The starting design is a nanobody of 120 residues, and its target is a TIGR00156 family protein from Enterobacteriaceae.

Target sequence: MVSSVEQPGYVQGGFTGPAPTQTSVSQAKKQWDDAWVVLEGNIIRQVGHELYEFRDSSGTVYVDIDNKYWMGQTASPADKVHIEGEVDRDWDGIKIDVKNIRVMK

Starting nanobody: QVQLQESGGGLVQPGGSLRLSCAASGSISSFDTLGWYRQDPGKGRELVALISNGGSTIYAGSVKGRFTISRDNAKNTVYLEMSSLKPEDTAVYYCNARIYYGYLDYKKFWGQGTQVTVSS

Modelled complex:
Amino acid sequence: MVSSVEQPGYVQGGFTGPAPTQTSVSQAKKQWDDAWVVLEGNIIRQVGHELYEFRDSSGTVYVDIDNKYWMGQTASPADKVHIEGEVDRDWDGIKIDVKNIRVMK
Amino acid sequence: QVQLQESGGGLVQPGGSLRLSCAASGSISSFDTLGWYRQDPGKGRELVALISNGGSTIYAGSVKGRFTISRDNAKNTVYLEMSSLKPEDTAVYYCNARIYYGYLDYKKFWGQGTQVTVSS
């Protein structure tokens, strides 16, 4: 019997079924509309009302972050962020509709 | 809070016609675009038709000449008149609205969907 501590990197415990996995910007751009994506990187500038440019090692993509999802957080371009949301692929372009953002300080 | 509610779906024979309606809880004149999308199970939503606040329209090639989008601001309703229906038009049809703040900087609003089934 293993002690009360699970080994890192093998099993996270609890739910073992399908779960969102971290993707990259380049992989997110290959997904169809409404696909859920999990990204980690930096918000490098604001380009519109609620529109930002997000960057990771694989590229850049526009992200739409409704003010309510910021939850009082702030991020500089140097702050790493974790974002989750849906691909919005439509007749006029692609962006990520962010539903959750966590600034990693 | 914007709510969109579709109606008018159903079962129809090939070659038949249907009129879909989408009622909005607020004034439809406040939206920059209104439109219809459709979706088969396990696939993404595809554009069917759009109408701008100024009345300009865009149609998917597969429905051009058969479907007509229109709007009635007094009734806060957008319509999709569908004619010459084919089995490949079978899908859930969703009403959509957008408010733009700039290029790619918009909010989308969706209805709940209405099923259209074209079957012999």

Residues are numbered sequentially along each chain, not by an antibody scheme. All structures and outcomes here are computed predictions, with no measurement behind them.

The nanobody sits on an acidic surface of strands and loops, mainly through CDR3. Its R98, K107 and K108 form salt bridges with target aspartates, while the backbones of L104 and Y106 hydrogen-bond to target K95. Nanobody D105 lies against target G48, H49 and L51. Outside CDR3, Y37 hydrogen-bonds to target D90, and L47 and L50 rest against target W91. This design is the first lead, and every change is made in the nanobody.

## Design 1: Y101F

Y101 in CDR3 rests against target H49, and phenylalanine removes its hydroxyl. The predicted affinity about equals that of the current lead, which stays. F101 makes no steady contact, and the L104 backbone bond to target K95 disappears, yet the hydroxyl seems dispensable overall.

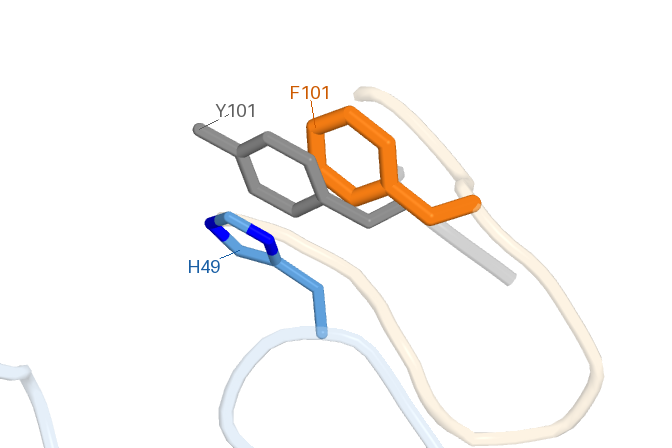
Y101F beside target H49, with the old side chain gray, the new one orange and target residues blue. These views use one predicted model apiece and draw its polar contacts as dashes; a bond that most other predictions lack is treated as absent in the text.

## Design 2: Y100R

Y100 in CDR3 hydrogen-bonds to target D92. Versus the current lead, Y100R is predicted to bind worse and is dropped. The complex cannot be modelled reliably, so the cause is unclear, but a nearby aspartate is apparently not enough to favor arginine.

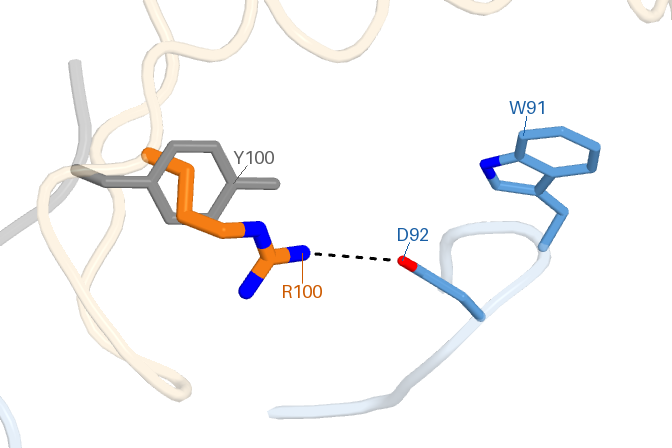
Y100R with target W91 and D92.

## Design 3: K108R

K108 in CDR3 lies against target D88 and forms salt bridges with D88 and D90. With arginine, the modelled affinity is higher, and this design becomes the current lead. R108 keeps both bridges and adds target D33 and D34, while nanobody Y106 settles against D88. The broad guanidinium group can probably serve more carboxylates than lysine's single amine.

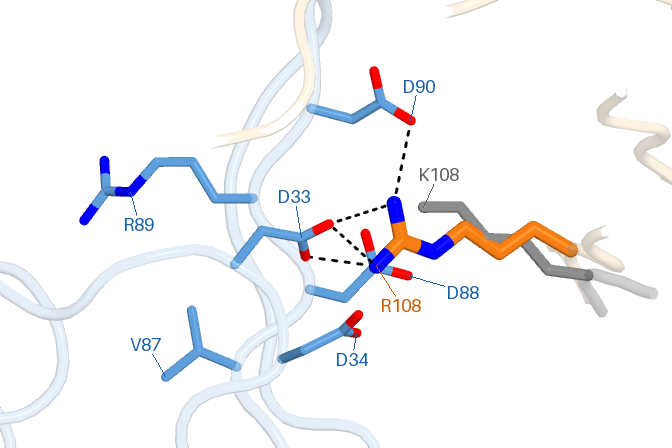
K108R among target D33, D34, D88 and D90.

## Design 4: Y103P

Y103 in CDR3 only grazes target L51 and D92. The predicted consequence of proline is a large loss in binding, and the lead stands. No dependable structure emerges. With so little contact to lose, the likely cause is the backbone, which proline constrains and deprives of an amide hydrogen.

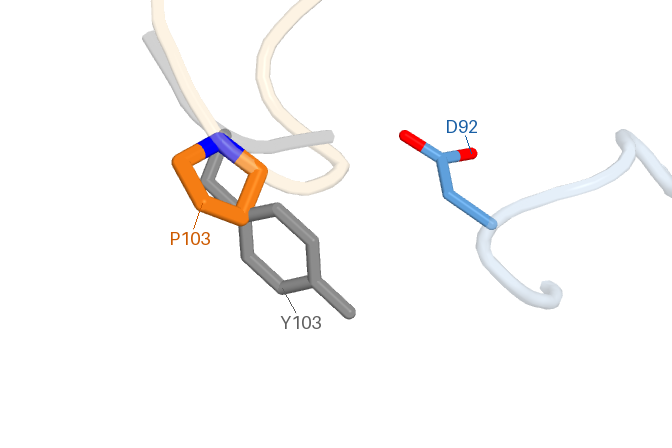
Y103P near target D92.

## Design 5: Y106N

Y106 in CDR3 hydrogen-bonds to target D88, lies against D88 and K95, and bonds to K95 through its backbone. Prediction places Y106N far below the current lead, and it is discarded. Its placement is uncertain, but asparagine is probably too short to replace both the ring and its hydroxyl.

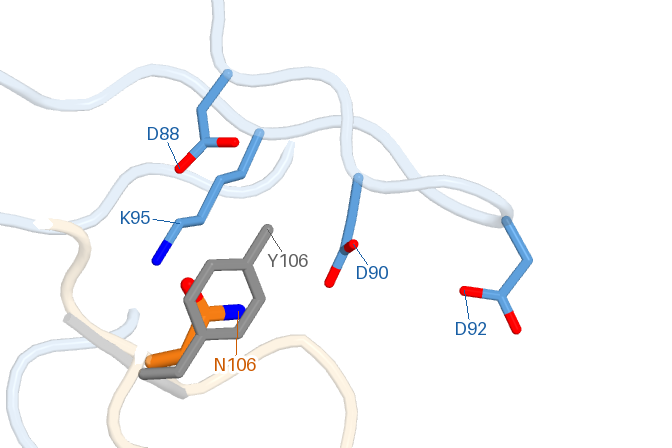
Y106N with target D88, D90, D92 and K95.

## Design 6: R98Y, Y100R and Y101L

In CDR3, R98 forms salt bridges with target D90 and D92, Y100 now just brushes W91 and D92, and Y101 rests on H49. The computed affinity after all three changes trails the current lead's by far, so none is kept. No reliable complex results. Removing R98's charge is a plausible cause, although the changes cannot be separated.

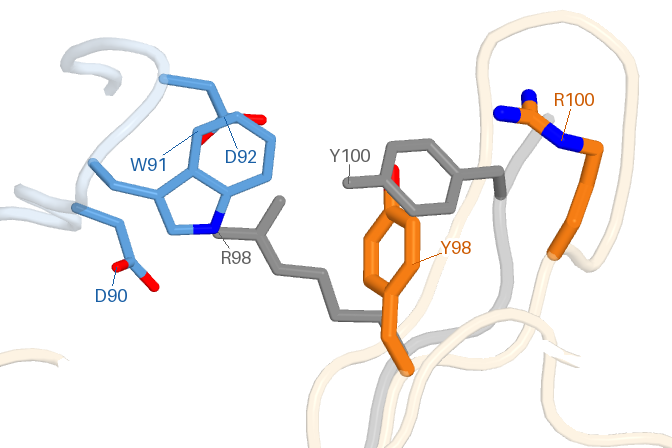
R98Y and Y100R laid onto the earlier design's pose, with target D90, W91 and D92.

## Design 7: T33F, Y103R and R108K

T33 in CDR1 has no steady contact, Y103 grazes target L51 and D92, and R108 bridges the aspartate cluster. Versus the current lead, this combination is expected to bind worse and is set aside.

F33 and R98 gain packing on target W91, and Y37 hydrogen-bonds to it, while R103 stays peripheral. However, K108 cannot reach target D33 and D34, Y106 loses its packing on D88, and K107 loses a bridge to D64. Reversing design 3 may well outweigh the new contacts.

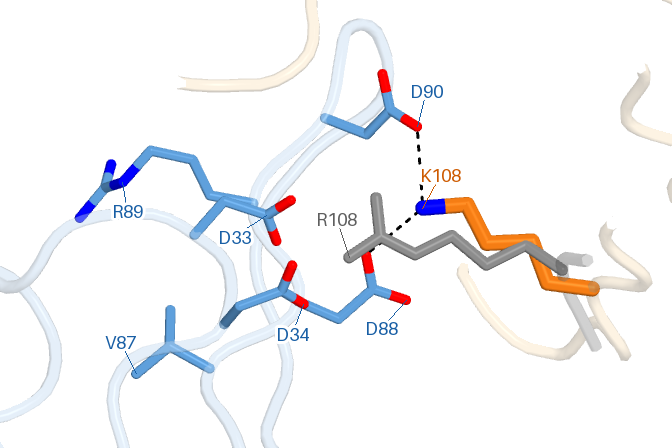
R108K among target D33, D34, D88 and D90.

## Design 8: Y101W

Y101, resting on target H49, becomes tryptophan. The modelled affinity is higher than the current lead's, and this design takes over. W101 has the same partner, so no new contact explains the gain, but its larger ring system may cover the histidine better.

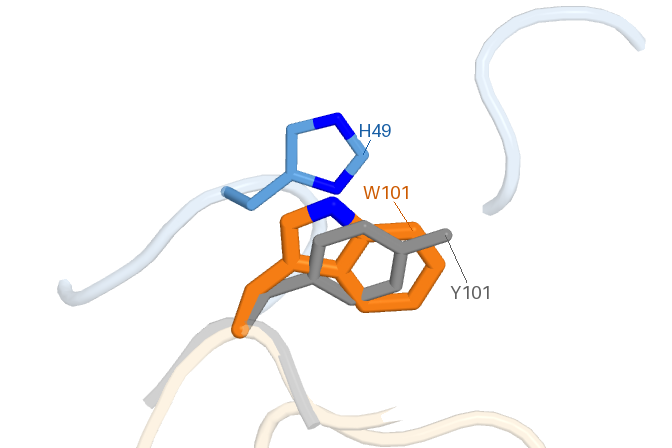
Y101W beside target H49.

## Design 9: S52T, Y100S and Y103R

S52 in CDR2 has no steady contact, Y100 brushes target W91 and D92, and Y103 now hydrogen-bonds to the D92 backbone. The predicted result is a gain in binding, and all three changes enter the current lead.

Neither T52 nor S100 holds a contact, and R103 keeps the backbone bond. Nanobody R98 gains packing on target W91, while L104 loses it on D92. Extra positive charge near an acidic loop may help, as may less bulk at 100, but no single change can be credited.

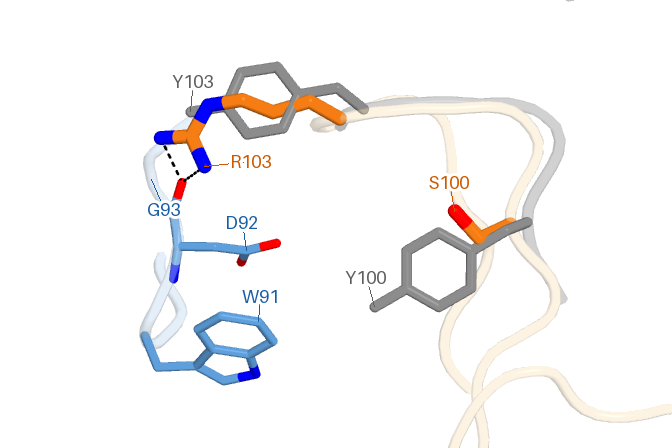
Y103R and Y100S with target W91, D92 and G93.

## Design 10: Y106R

Y106, which spans target D88 and K95, becomes arginine. Prediction puts this design far below the current lead, which remains. No trustworthy structure is obtained. Arginine could pair with D88, but it gives up the aromatic ring and would bring positive charge beside K95.

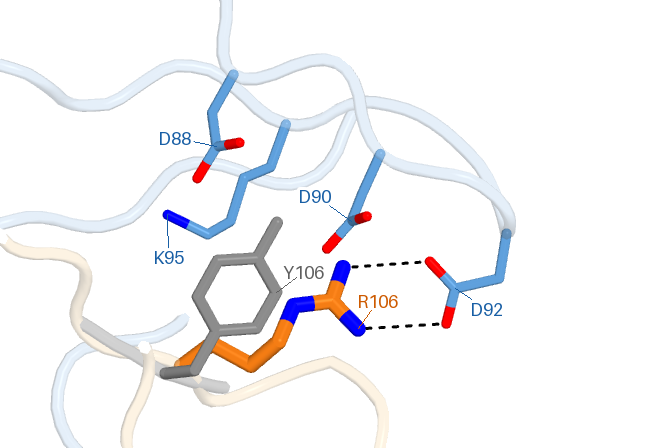
Y106R with target D88, D90, D92 and K95.

## Design 11: L104S

L104 in CDR3 packs against target Y62 and G93, and its backbone bonds to K95. The expected affinity with serine falls far short of the current lead's, so leucine stays. The binding mode is unresolved, but a small polar side chain would presumably leave Y62 uncovered.

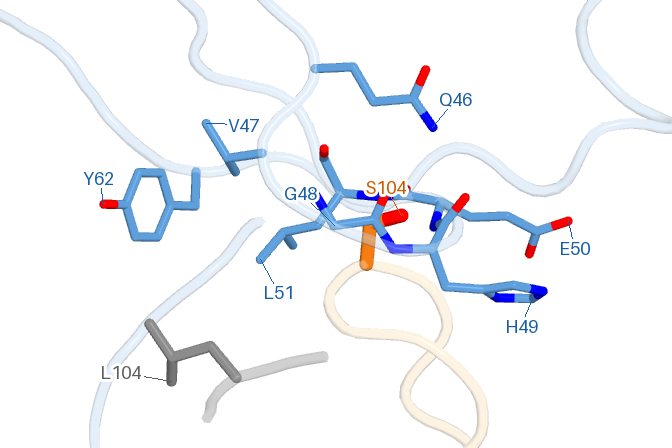
L104S laid onto the earlier design's pose, with target H49, L51 and Y62.

## Design 12: W101L

W101 lies against target H49. Versus the current lead, W101L is predicted to bind far worse and is dropped. Leucine still touches H49, so the contacts alone do not explain the loss. Taken with the tyrosine and phenylalanine results, it suggests a preference for a broad aromatic face.

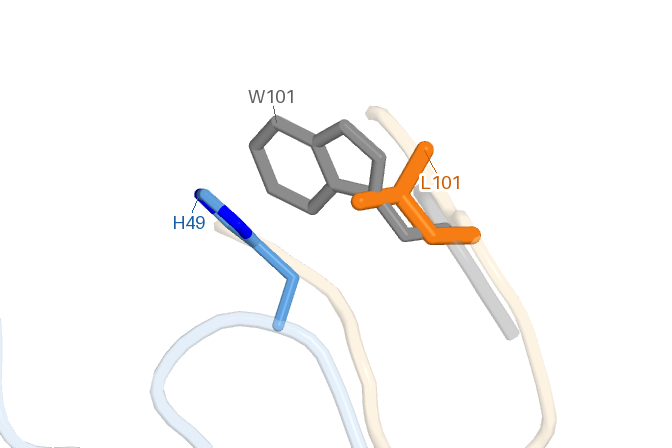
W101L beside target H49.

## Design 13: L104F

L104, against target Y62 and G93, becomes the larger phenylalanine. The modelled affinity is lower than that of the current lead, which stands. F104 retains both partners and the backbone bond to K95, leaving no obvious cause. A flat ring may simply fit less well than branched leucine.

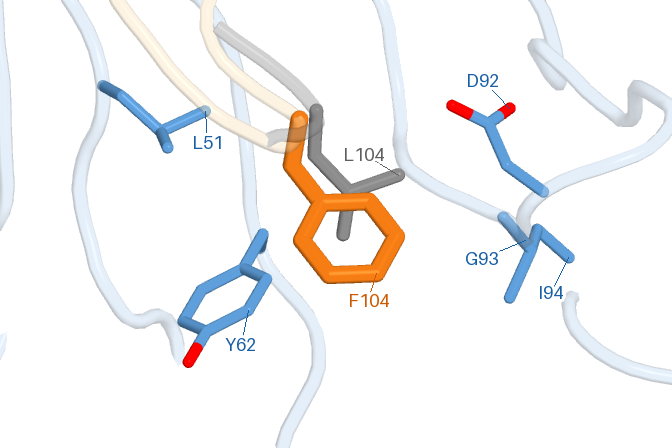
L104F with target L51, Y62 and G93.

## Design 14: W101L, L104G and R108K

These changes replace the side chains facing target H49, Y62 and the aspartate cluster. The computed consequence is a large loss in binding, and none is kept. The complex cannot be placed with confidence. Leucine at 101 and lysine at 108 have each fared worse in single comparisons, and glycine removes the side chain at 104, so all three may contribute.

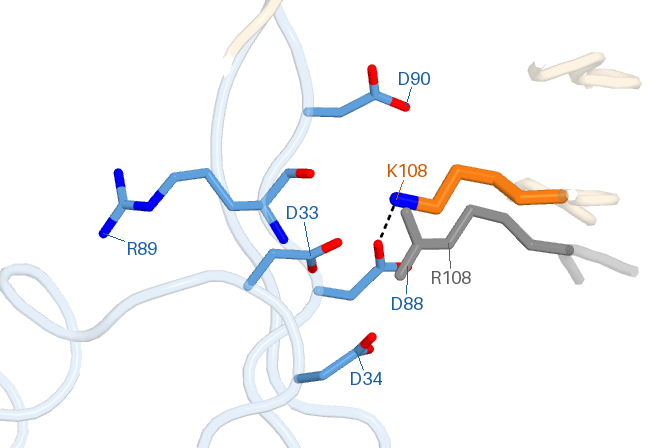
R108K with target D33, D34, D88 and D90.

## Design 15: L104R

Arginine replaces L104 against target Y62 and G93. Prediction ranks it far below the current lead, so leucine remains. R104 keeps Y62 and the K95 backbone bond but loses G93. Elsewhere, nanobody L47 leaves target W91, while K107 meets target D64 and D105 moves away from it. A long, charged side chain probably fits this spot poorly and shifts the interface.

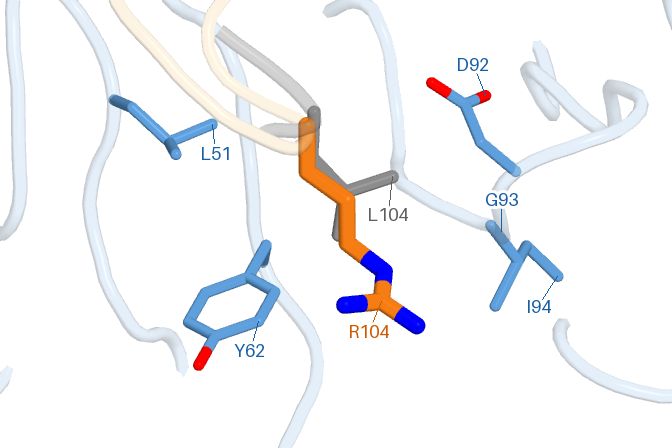
L104R with target L51, Y62 and G93.

## Design 16: R98H

R98 bridges target D90 and D92 and lies against W91. The predicted affinity with histidine trails the current lead's by a wide margin, and arginine stays. There is no reliable structure, but histidine, shorter and mostly neutral, is unlikely to sustain the salt bridges.

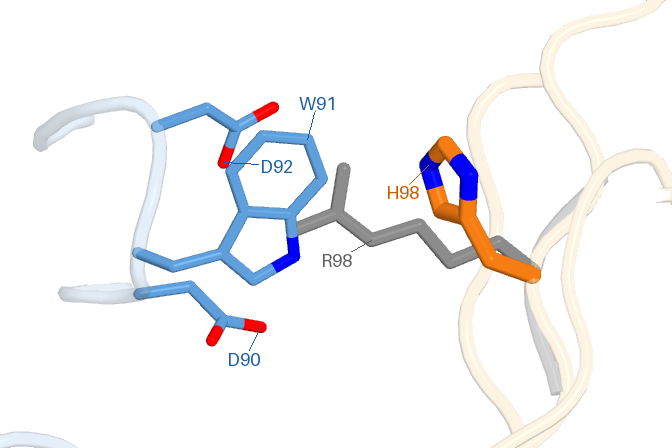
R98H laid onto the earlier design's pose, with target D90, W91 and D92.

## Design 17: L104Y, D105N and Y106I

L104 and Y106 bond to target K95 and pack on Y62 and D88, respectively. Between them, D105 lies against target G48, H49 and L51 and bonds to the H49 backbone, close to the like-charged D64. Versus the current lead, this design is expected to bind far worse and is discarded. Its placement is unresolved. Any relief of repulsion by asparagine could be masked by losing both neighbors.

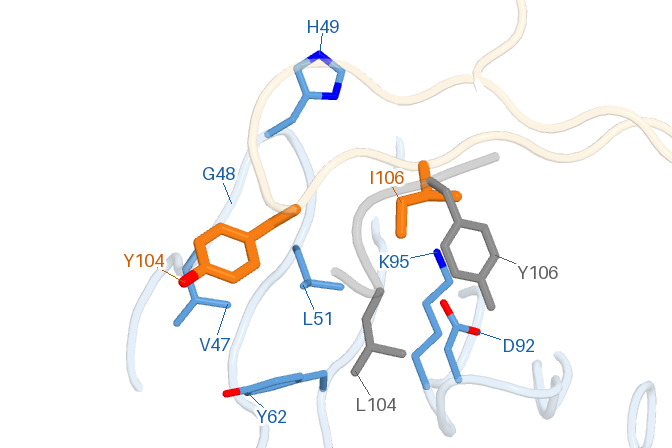
L104Y and Y106I laid onto the earlier design's pose, with target L51, Y62, D92 and K95.

## Design 18: R108L

R108, which pairs with target D33, D34, D88 and D90, becomes leucine. The modelled affinity is far lower than the current lead's, so arginine is retained. No convincing complex appears, probably because leucine offers these carboxylates neither charge nor hydrogen bonds.

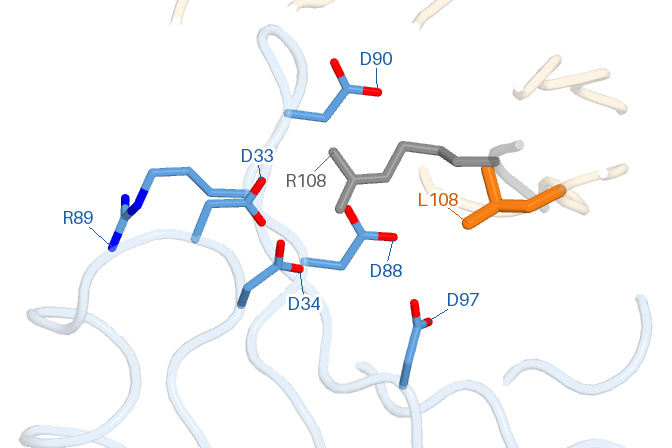
R108L among target D33, D34, D88 and D90.

## Design 19: Y106M

Methionine replaces Y106 against target D88 and K95. The predicted result is a large loss in binding, and the lead is unchanged. The structure is again uncertain. Like asparagine and arginine, methionine lacks the rigid ring and terminal hydroxyl that seem to suit this position.

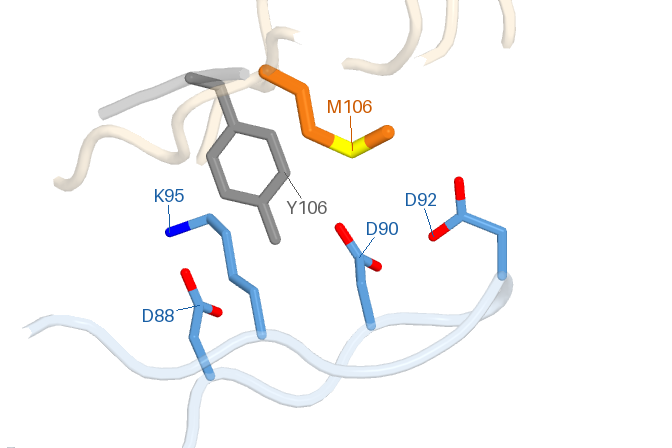
Y106M with target D88, D90, D92 and K95.

## The resulting design

Design 9 is the best overall, carrying S52T, Y100S, Y101W, Y103R and K108R. It is predicted to bind far better than the start, with moderate confidence in the modelled interface.

Final nanobody: QVQLQESGGGLVQPGGSLRLSCAASGSISSFDTLGWYRQDPGKGRELVALITNGGSTIYAGSVKGRFTISRDNAKNTVYLEMSSLKPEDTAVYYCNARISWGRLDYKRFWGQGTQVTVSS

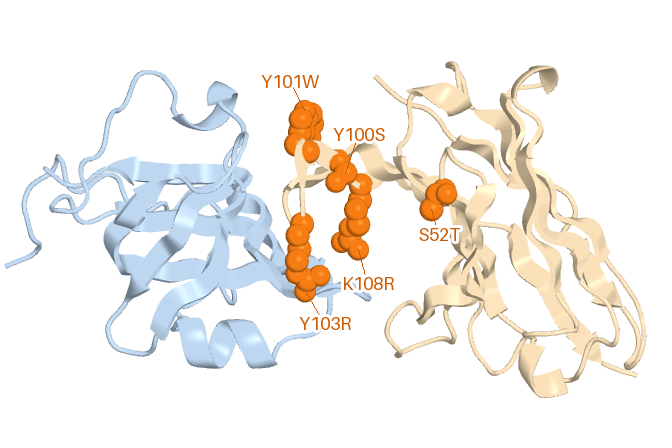
The final complex, with the target pale blue, the nanobody pale orange and side chains that differ from the start as orange spheres.

For this target, the predictions favor positive charge in specific places: arginine at nanobody position 108 for target D33, D34, D88 and D90, and at 98 for D90 and D92. Between them, they favor tryptophan at 101 against target H49, leucine at 104 against Y62 and G93, and tyrosine at 106 across D88 and K95.

Other nanobody contacts support this core but are not tested individually: Y37 with target D90, L47 and L50 with W91, R45 with D34, D105 with H49, and K107 with E50 and D66. T52, S100 and R103 are supported only as a group.

The predictions argue against proline at 103, leucine at 101, removing the charge at 98 or 108, and every replacement tried at 104 and 106. They also disfavor arginine at 100, 104 and 106, so even on this acidic surface, added charge appears useful only where the side chain fits.